# Fitting a minibinder to a SWIM-type domain-containing protein

The target is a SWIM-type domain-containing protein from the TACK group of archaea, possibly represented here by a single domain. Its binding site spans helices, strands and loops, mixing aromatic and aliphatic side chains with charged ones.

Target sequence: MDDEVKRIKIHSMLSSLPWRSAIKALKYALRDKVERHSFSPSGRYFYVVRGELSDHIVLDDVFCSCMDHYLNVVIRGKRRACHHIASVVIAREFGKIREIEHKDQEFLGILRKIMLSEGMVIDV

Starting minibinder, 89 residues: MTAEEFLERALALFEKALDTGNYLVMRDDYSDLMREAMRENPPFDDIDIESDEDFERLLRSSSSSNGRVVRITFPFDGGFTIQFSYILD

Predicted structure:
Amino acid sequence: MDDEVKRIKIHSMLSSLPWRSAIKALKYALRDKVERHSFSPSGRYFYVVRGELSDHIVLDDVFCSCMDHYLNVVIRGKRRACHHIASVVIAREFGKIREIEHKDQEFLGILRKIMLSEGMVIDV
Amino acid sequence: MTAEEFLERALALFEKALDTGNYLVMRDDYSDLMREAMRENPPFDDIDIESDEDFERLLRSSSSSNGRVVRITFPFDGGFTIQFSYILD
């Protein structure tokens, strides 16, 4: 992708967010909090954004598992993306995505672990 | 809905989304699952989430908050909890 096109895309993404969300997106993107988990041989992949309290699954530029995406993108329709999706877009354009490779048999285990955010507290 | 049931249904939705590439459908399906889970296991008594203002008010009044970060914990049968973090604008 042309460097000029990359700058336009990042500017568009950041301009669509409240300024505090834009700052968060930049922080995550530049502080190695954005990972791409890929699985072989299927070629399946998803992004993970490592938050302070929990991790979030991001599917391209469309879906995030976080509550902000649910509330502000899906329910309210007030914006195109949460700051986790924005951080993935920005990290991708800056080449700051951490690549993590797995075998397909690990798929459900990895996804389960992330859904439970830093592991799961089980109390009987 | 139990935490194990929520997790299994969520995993199935992610598998379907990644197999089909239909991420907009994933948005709708996951939102329906979330809505169902919140109604069956409300972190707040008798939540009727009909508007953004109602839900934001509820989050601010019932969540632990240190400035701009709110955590919502779903209590599930079997001793599981699932946490979602929400950053207020």
């Amino acid at each position: 992708m042309d460097d000029e096109v990359k700058r336009i895309k990042i500017h568009s993404m950041l301009s669509s967010l409240p300024w505090r969300s834009a700052i968060k997106a930049l922080k995550y993107a530049l502080r190695d909090k954005v990972e791409r988990h890929s699985f072989s041989p299927s070629g399946r992949y998803f992004y993970v954004v490592r938050g302070e309290l929990s991790d979030h699954i991001v599917l391209d530029d469309v879906f995030c598992s976080c509550m902000d995406h649910y509330l502000n993108v899906v329910i309210r329709g007030k914006r195109r993306a949460c700051h986790h999706i924005a951080s993935v877009v920005i990290a991708r354009e800056f080449g700051k995505i951490r690549e993590i490779e797995h075998k397909d048999q690990e798929f459900l285990g990895i996804l389960r672990k992330i859904m439970l955010s830093e592991g799961m507290v089980i109390d009987v | 809905m139990t935490a194990e049931e929520f997790l299994e249904r969520a995993l199935a939705l992610f598998e379907k989304a990644l197999d089909t590439g239909n991420y907009l459908v994933m948005r709708d399906d996951y939102s329906d699952l979330m809505r169902e889970a919140m109604r069956e296991n409300p972190p707040f008594d008798d939540i009727d989430i009909e508007s953004d203002e109602d839900f934001e008010r509820l989050l601010r009044s019932s969540s632990s908050s240190n400035g701009r970060v709110v955590r919502i914990t779903f209590p599930f049968d079997g001793g599981f909890t699932i946490q979602f973090s929400y950053i207020l604008d």

All structures and outcomes here are computed, and none has been checked by experiment. Each mutant is made from, and compared with, the working design, meaning the best one so far. A replacement is carried forward only where stated.

## The helical face and the loop before strand 2

In the binder's first helix, p.Leu7Phe is computed to be unfavorable. The leucine rests against target Arg112, Met115 and Leu116, whereas phenylalanine trades Arg112 for Met120, and binder Leu11 picks up target Met115. The bigger, flatter side chain may simply fit less well, despite finding a new neighbor.

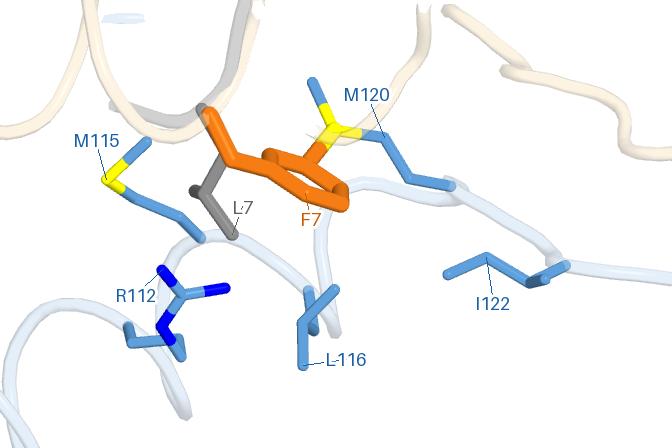
The p.Leu7Phe replacement, with the old side chain gray, the new one orange, and target Arg112, Met115, Leu116 and Met120 blue. Dashes in these pictures mark polar contacts in a single prediction; the text follows the consensus of the predictions, so the two can differ.

The helix 2 replacement p.Met26Ile is predicted to be severely damaging. Methionine lies against target Phe63, and with isoleucine no reliable binding arrangement emerges. Both are hydrophobic, so shape probably matters: a flexible, unbranched chain can settle against a ring where a shorter, branched one cannot.

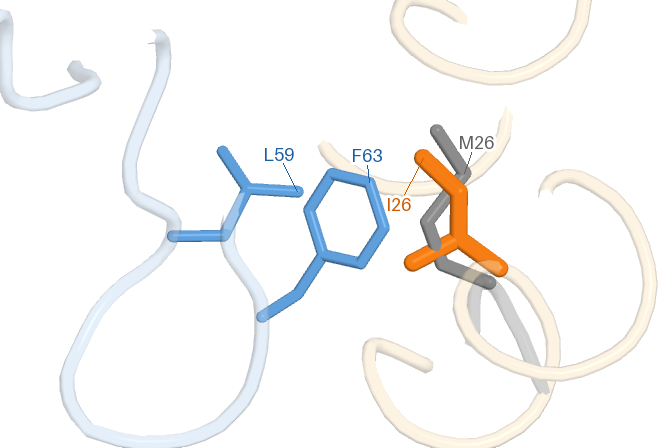
Target Leu59 and Phe63 beside p.Met26Ile.

With p.Tyr23Arg, also in helix 2, predicted affinity decreases sharply. Tyrosine covers target Leu59, Asp60 and Val62, but the mutant cannot be placed on the target with confidence. Although arginine could in principle pair with the aspartate, a broad ring over the hydrophobic residues seems to count for more.

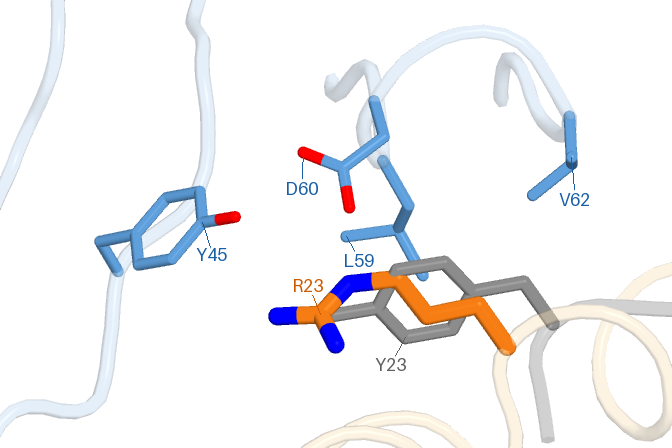
The p.Tyr23Arg replacement among target Tyr45, Leu59, Asp60 and Val62.

In a binder loop, p.Arg68Asn is predicted to be harmless, though no improvement. The arginine sits near another positive charge, target Arg20, which asparagine only brushes. Removing an apparent repulsion achieves little, perhaps because flexible side chains and surrounding water already soften it.

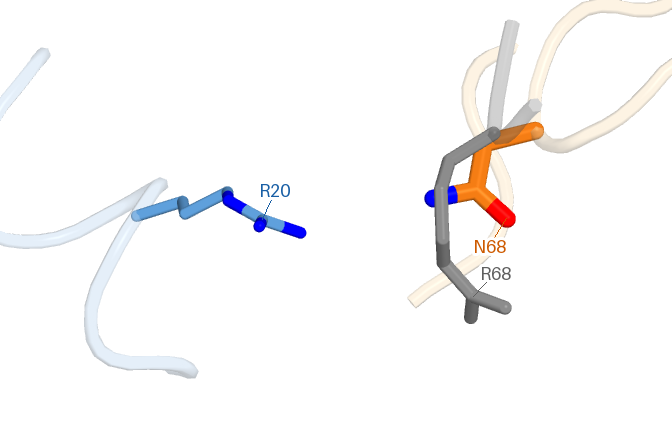
Target Arg20 and p.Arg68Asn, with the old binder overlaid on the new pose.

Back in helix 2, p.Tyr30Glu makes the modelled interaction much weaker. Tyrosine meets target Phe63 and Ser65, while the glutamate mutant yields no convincing complex. A likely cost is exchanging aromatic packing for a carboxylate, which is expensive to strip of water beside a nonpolar ring.

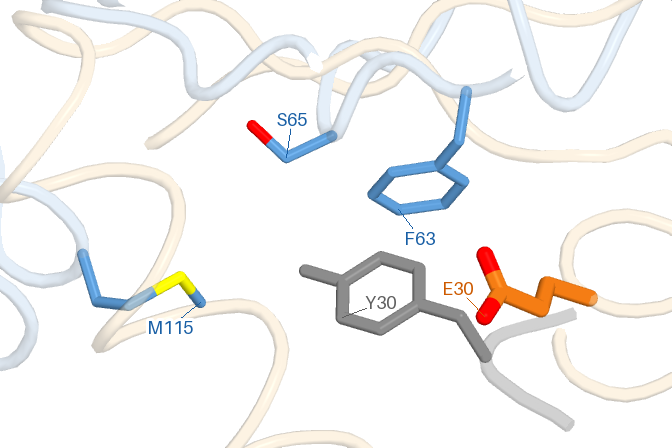
The p.Tyr30Glu mutant laid onto the earlier pose, with target Phe63, Ser65 and Met115.

The helix 1 replacement p.Phe14Val is predicted to be harmful. Phenylalanine reaches across target Ile57, Leu59, Phe63, Leu111 and Met115, and valine retains only Leu111. Binder Leu11 and Glu15 gain contacts with target Met115 and Arg44, respectively, but these apparently cannot make up for an underfilled hydrophobic patch.

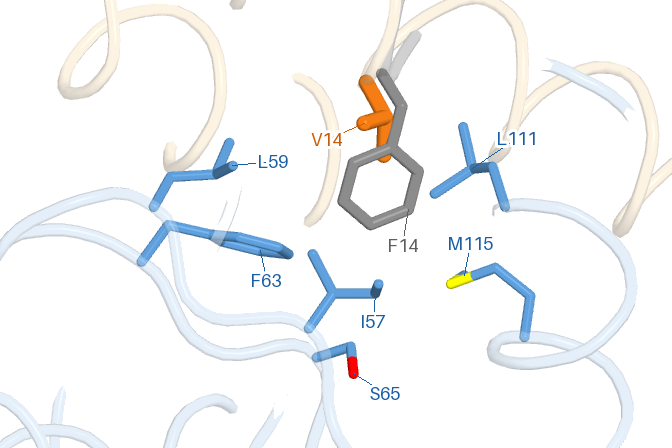
Target Ile57, Leu59, Phe63, Leu111 and Met115 around p.Phe14Val.

## Strand 3 and the first two helices

On strand 3, p.Ile87Leu leaves predicted affinity about the same. Isoleucine grazes target Lys24, Asp68 and His83, and leucine is just as lightly engaged with target Ser21 and Asp68. With so little packing, the position of the branch probably makes no real difference.

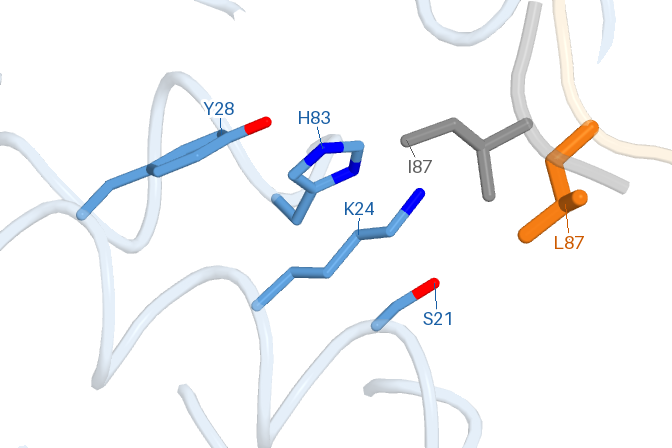
The p.Ile87Leu replacement with target Ser21, Lys24, Tyr28 and His83.

In helix 2, p.Ser31Met is computed to be strongly unfavorable. The small serine sits against target Tyr70, and methionine leaves the binder without a dependable docking position. There may be too little room for a longer side chain, however attractive extra hydrophobic surface might seem.

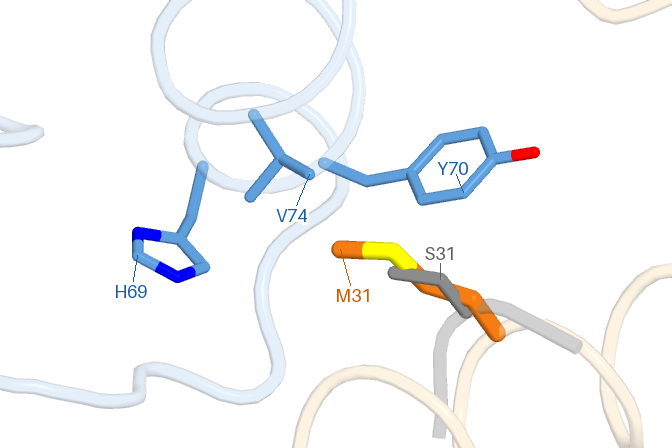
Target His69, Tyr70 and Val74 around p.Ser31Met.

Earlier in that helix, p.Leu24Ile is predicted to be tolerated, with no net gain. Leucine's packing against target Val62 dwindles to a light touch, while binder Asp52 gains a hydrogen bond to target Tyr70. These changes may offset each other, or both may be minor.

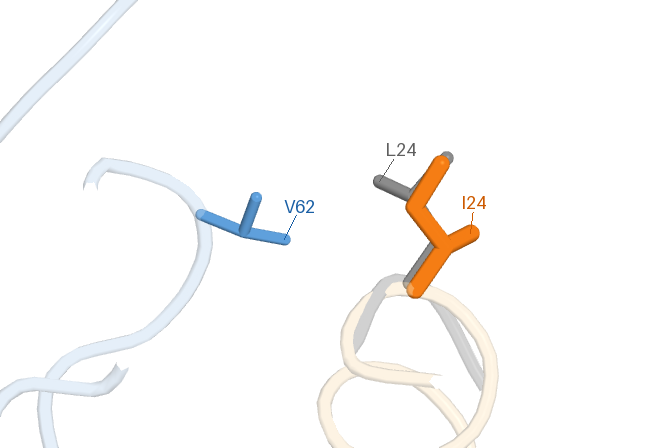
The p.Leu24Ile replacement next to target Val62.

With p.Ala17Gly in helix 1, the modelled interaction gets weaker. Alanine only skims target Leu59, and glycine has no lasting contact. The binder shifts, however, so that target Leu59 meets binder Met26 and loses binder Phe14. Glycine tends to loosen helices, so alanine may serve mainly to keep its neighbors in position.

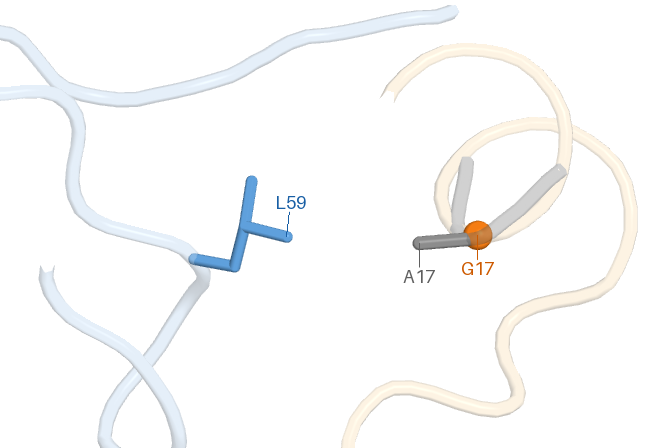
Target Leu59 shown with p.Ala17Gly.

## The loops and strand 3

The loop replacement p.Arg68Lys is computed to be neutral. Arginine lies near target Arg20, whereas lysine rests on target Val124 and hydrogen-bonds to its backbone. Taken with the asparagine mutant, this suggests that the position contributes little, even when it finds a new partner.

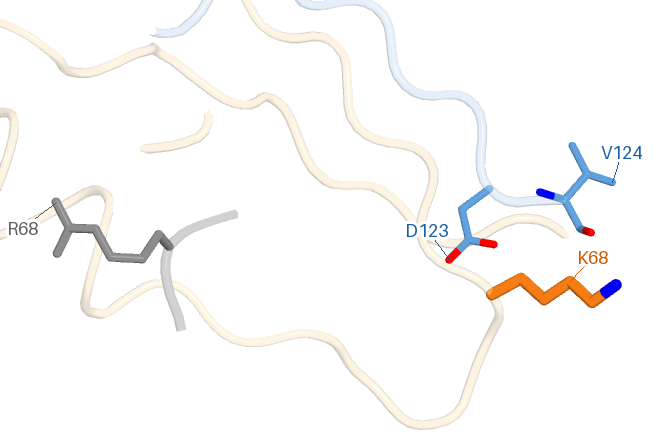
Target Asp123 and Val124 with p.Arg68Lys, the old binder overlaid on the new pose.

On strand 3, p.Phe80Glu is predicted to be advantageous, and this mutant becomes the working design. Phenylalanine leans on target Met120, while glutamate lies against target Ile122. Elsewhere, binder Phe55, Val69 and Phe84 gain packing with target Arg76, Leu53 and Glu118, respectively. The glutamate forms no salt bridge, so the benefit may come from better seating of the surrounding structure.

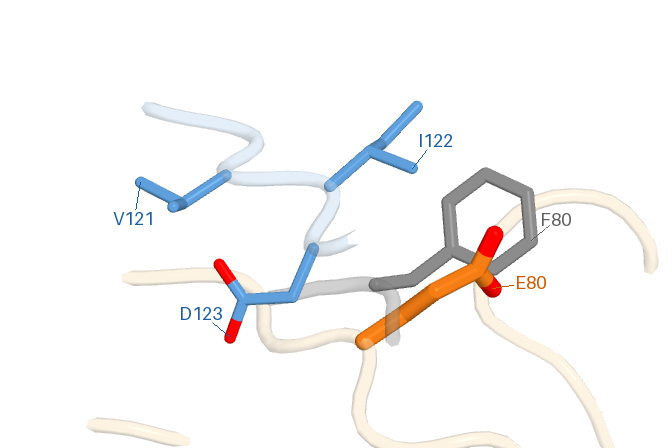
The p.Phe80Glu replacement by target Val121, Ile122 and Asp123, with the old binder overlaid on the new pose.

In the loop before helix 3, p.Ser51Thr leaves the modelled interaction essentially unchanged. Both residues make only glancing contact with target Arg76, so threonine's extra methyl group presumably has little to press against.

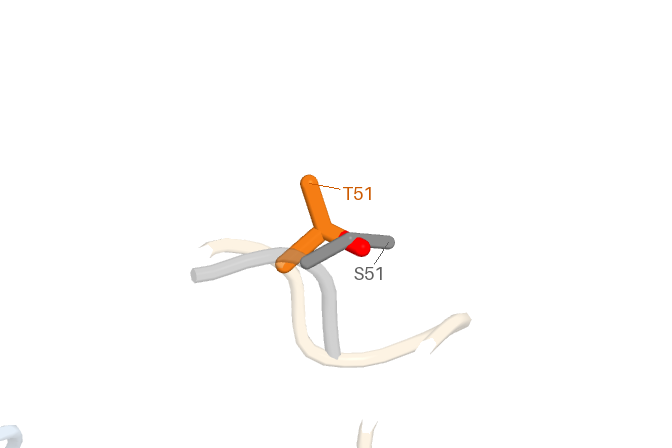
The p.Ser51Thr replacement, with no target residue near enough to draw.

At the binder's C-terminus, p.Asp89Gln increases predicted affinity and joins Glu80 in the working design. Aspartate touches target Pro18, hydrogen-bonds to Ser21 and forms a salt bridge with Arg79. Glutamine keeps the Pro18 contact, makes a backbone hydrogen bond with target Arg20 and hydrogen-bonds to target Asp68.

New salt bridges also link binder Glu50 to target Lys78 and binder Asp52 to target Arg79. An amide can donate a hydrogen bond to a carboxylate, which a charged aspartate cannot, so glutamine plausibly suits this spot while freeing the target's Arg79 for another partner.

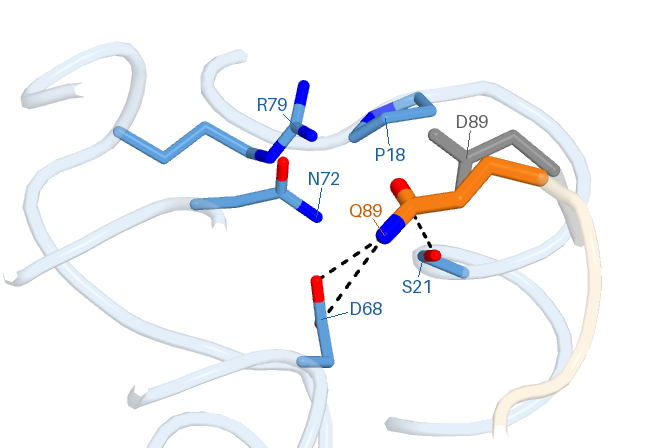
Target Pro18, Ser21, Asp68, Asn72 and Arg79 around p.Asp89Gln.

## Helix 2 and the following loop

The replacement p.Tyr30Gly is predicted to be very harmful. In the working design the tyrosine lies against target Phe63, and with glycine no trustworthy complex appears. Glutamate and glycine are very different yet fare similarly, which points to the missing ring as the shared problem. Glycine may also destabilize the helix.

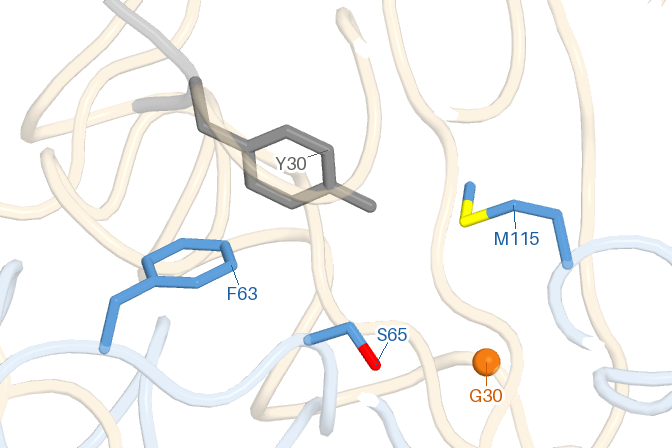
The p.Tyr30Gly mutant laid onto the earlier pose, with target Phe63, Ser65 and Met115.

Further along helix 2, p.Arg35Leu is computed to be unfavorable. Arginine lightly touches target Tyr70 and Ile75, and leucine brushes only Tyr70. Binder Glu50 loses its backbone hydrogen bond and salt bridge to target Lys78, and binder Asp52 loses its bridge to target Arg79. The local contacts explain little, so the effect may be indirect.

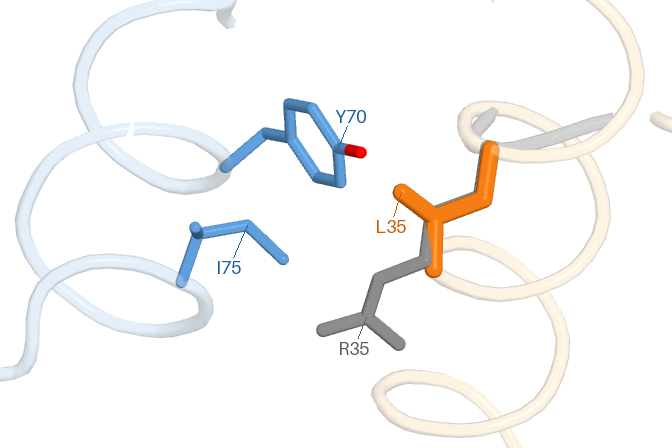
Target Tyr70 and Ile75 beside p.Arg35Leu.

With p.Phe44Leu in the following loop, predicted affinity decreases. Either side chain contacts target Leu71, but binder Leu7 loses target Met120, binder Leu18 loses target Leu59, and the bridge from binder Asp52 to target Arg79 disappears. The larger ring may support the binder's overall fit, with consequences well beyond its own neighborhood.

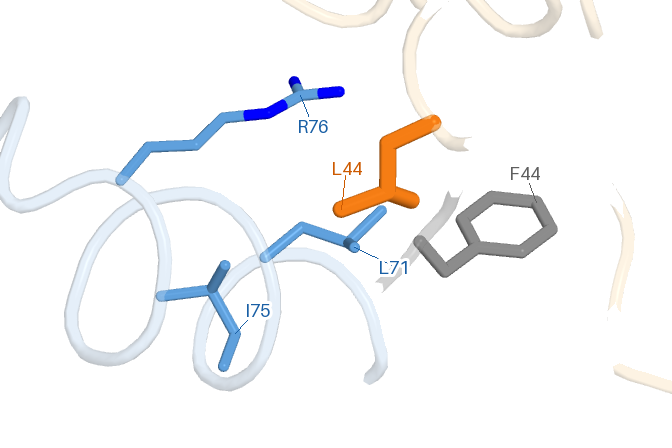
The p.Phe44Leu replacement with target Leu71, Ile75 and Arg76.

## The C-terminus and helix 1

At the end of the chain, p.Gln89Ile is predicted to be damaging. Glutamine engages target Pro18, Arg20 and Asp68, whereas isoleucine holds no steady contact. Binder Ile49 loses its backbone hydrogen bond to target Arg76, and binder Glu50 its links to target Lys78, although binder Met26 gains target Leu59. This fits the idea that the position benefits from a hydrogen-bonding amide, and that merely being uncharged is not enough.

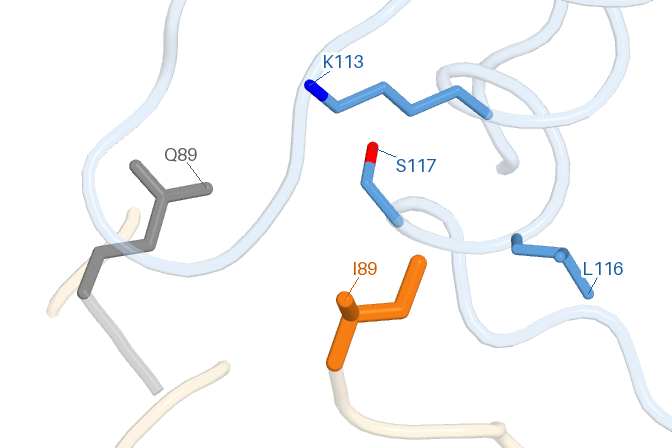
Target Lys113, Leu116 and Ser117 with p.Gln89Ile, the old binder overlaid on the new pose.

In helix 1, p.Phe14Ala makes the modelled interaction far weaker. The ring spanning target Ile57, Leu59, Phe63, Leu111 and Met115 is gone, and the binder's placement becomes uncertain. The decline from phenylalanine through valine to alanine suggests that this patch needs hydrophobic bulk.

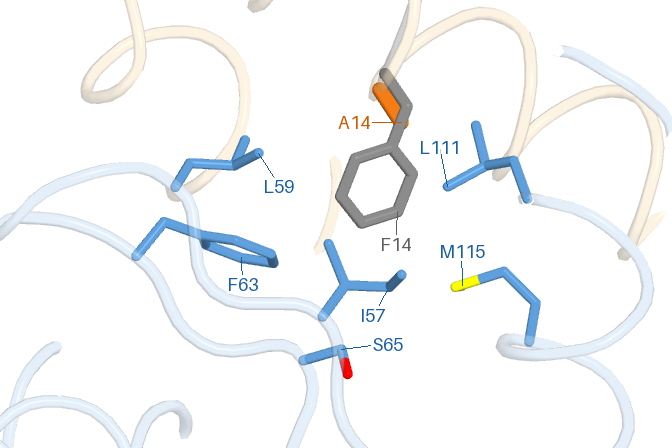
The p.Phe14Ala replacement among target Ile57, Leu59, Phe63, Leu111 and Met115.

## The whole interface

The best design overall carries p.Phe80Glu and p.Asp89Gln. It is computed to be far more favorable than the starting binder, and its interface is predicted with confidence.

Final sequence: MTAEEFLERALALFEKALDTGNYLVMRDDYSDLMREAMRENPPFDDIDIESDEDFERLLRSSSSSNGRVVRITFPFDGGETIQFSYILQ

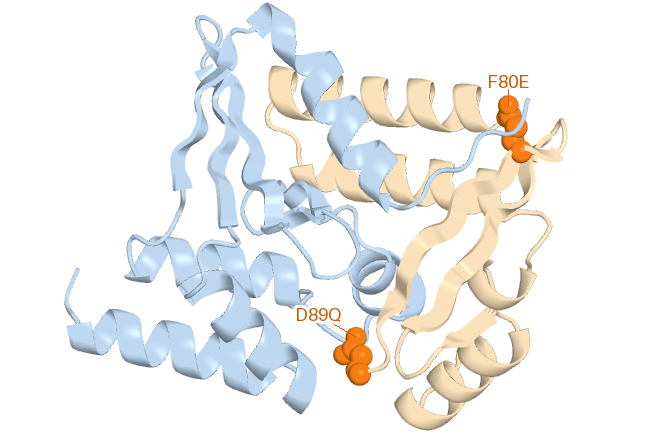
The final complex, with the target pale blue, the binder pale orange, and side chains that differ from the start as orange spheres.

Against this target, the predictions favor a closely fitted hydrophobic face on the binder's first two helices. Binder Phe14 supplies a large ring to the patch around target Leu59, Phe63 and Leu111. Binder Tyr23 and Tyr30 add aromatic surface, flexible Met26 meets the target's Phe63, and small Ser31 fits against the target's Tyr70. Binder Ala17, Arg35 and Phe44 also appear worth keeping, probably for indirect support.

Away from that face, the predictions favor glutamate over phenylalanine at binder position 80, and glutamine over aspartate or isoleucine at position 89, accompanied by salt bridges from binder Glu50 and Asp52 to target Lys78 and Arg79. Binder positions 24, 51, 68 and 87 accept the replacements tried without predicted benefit. The changes to avoid, by the same predictions, are swapping the helical aromatics for small or charged residues, enlarging binder positions 7 or 31, branching position 26, and putting glycine into the contact helices.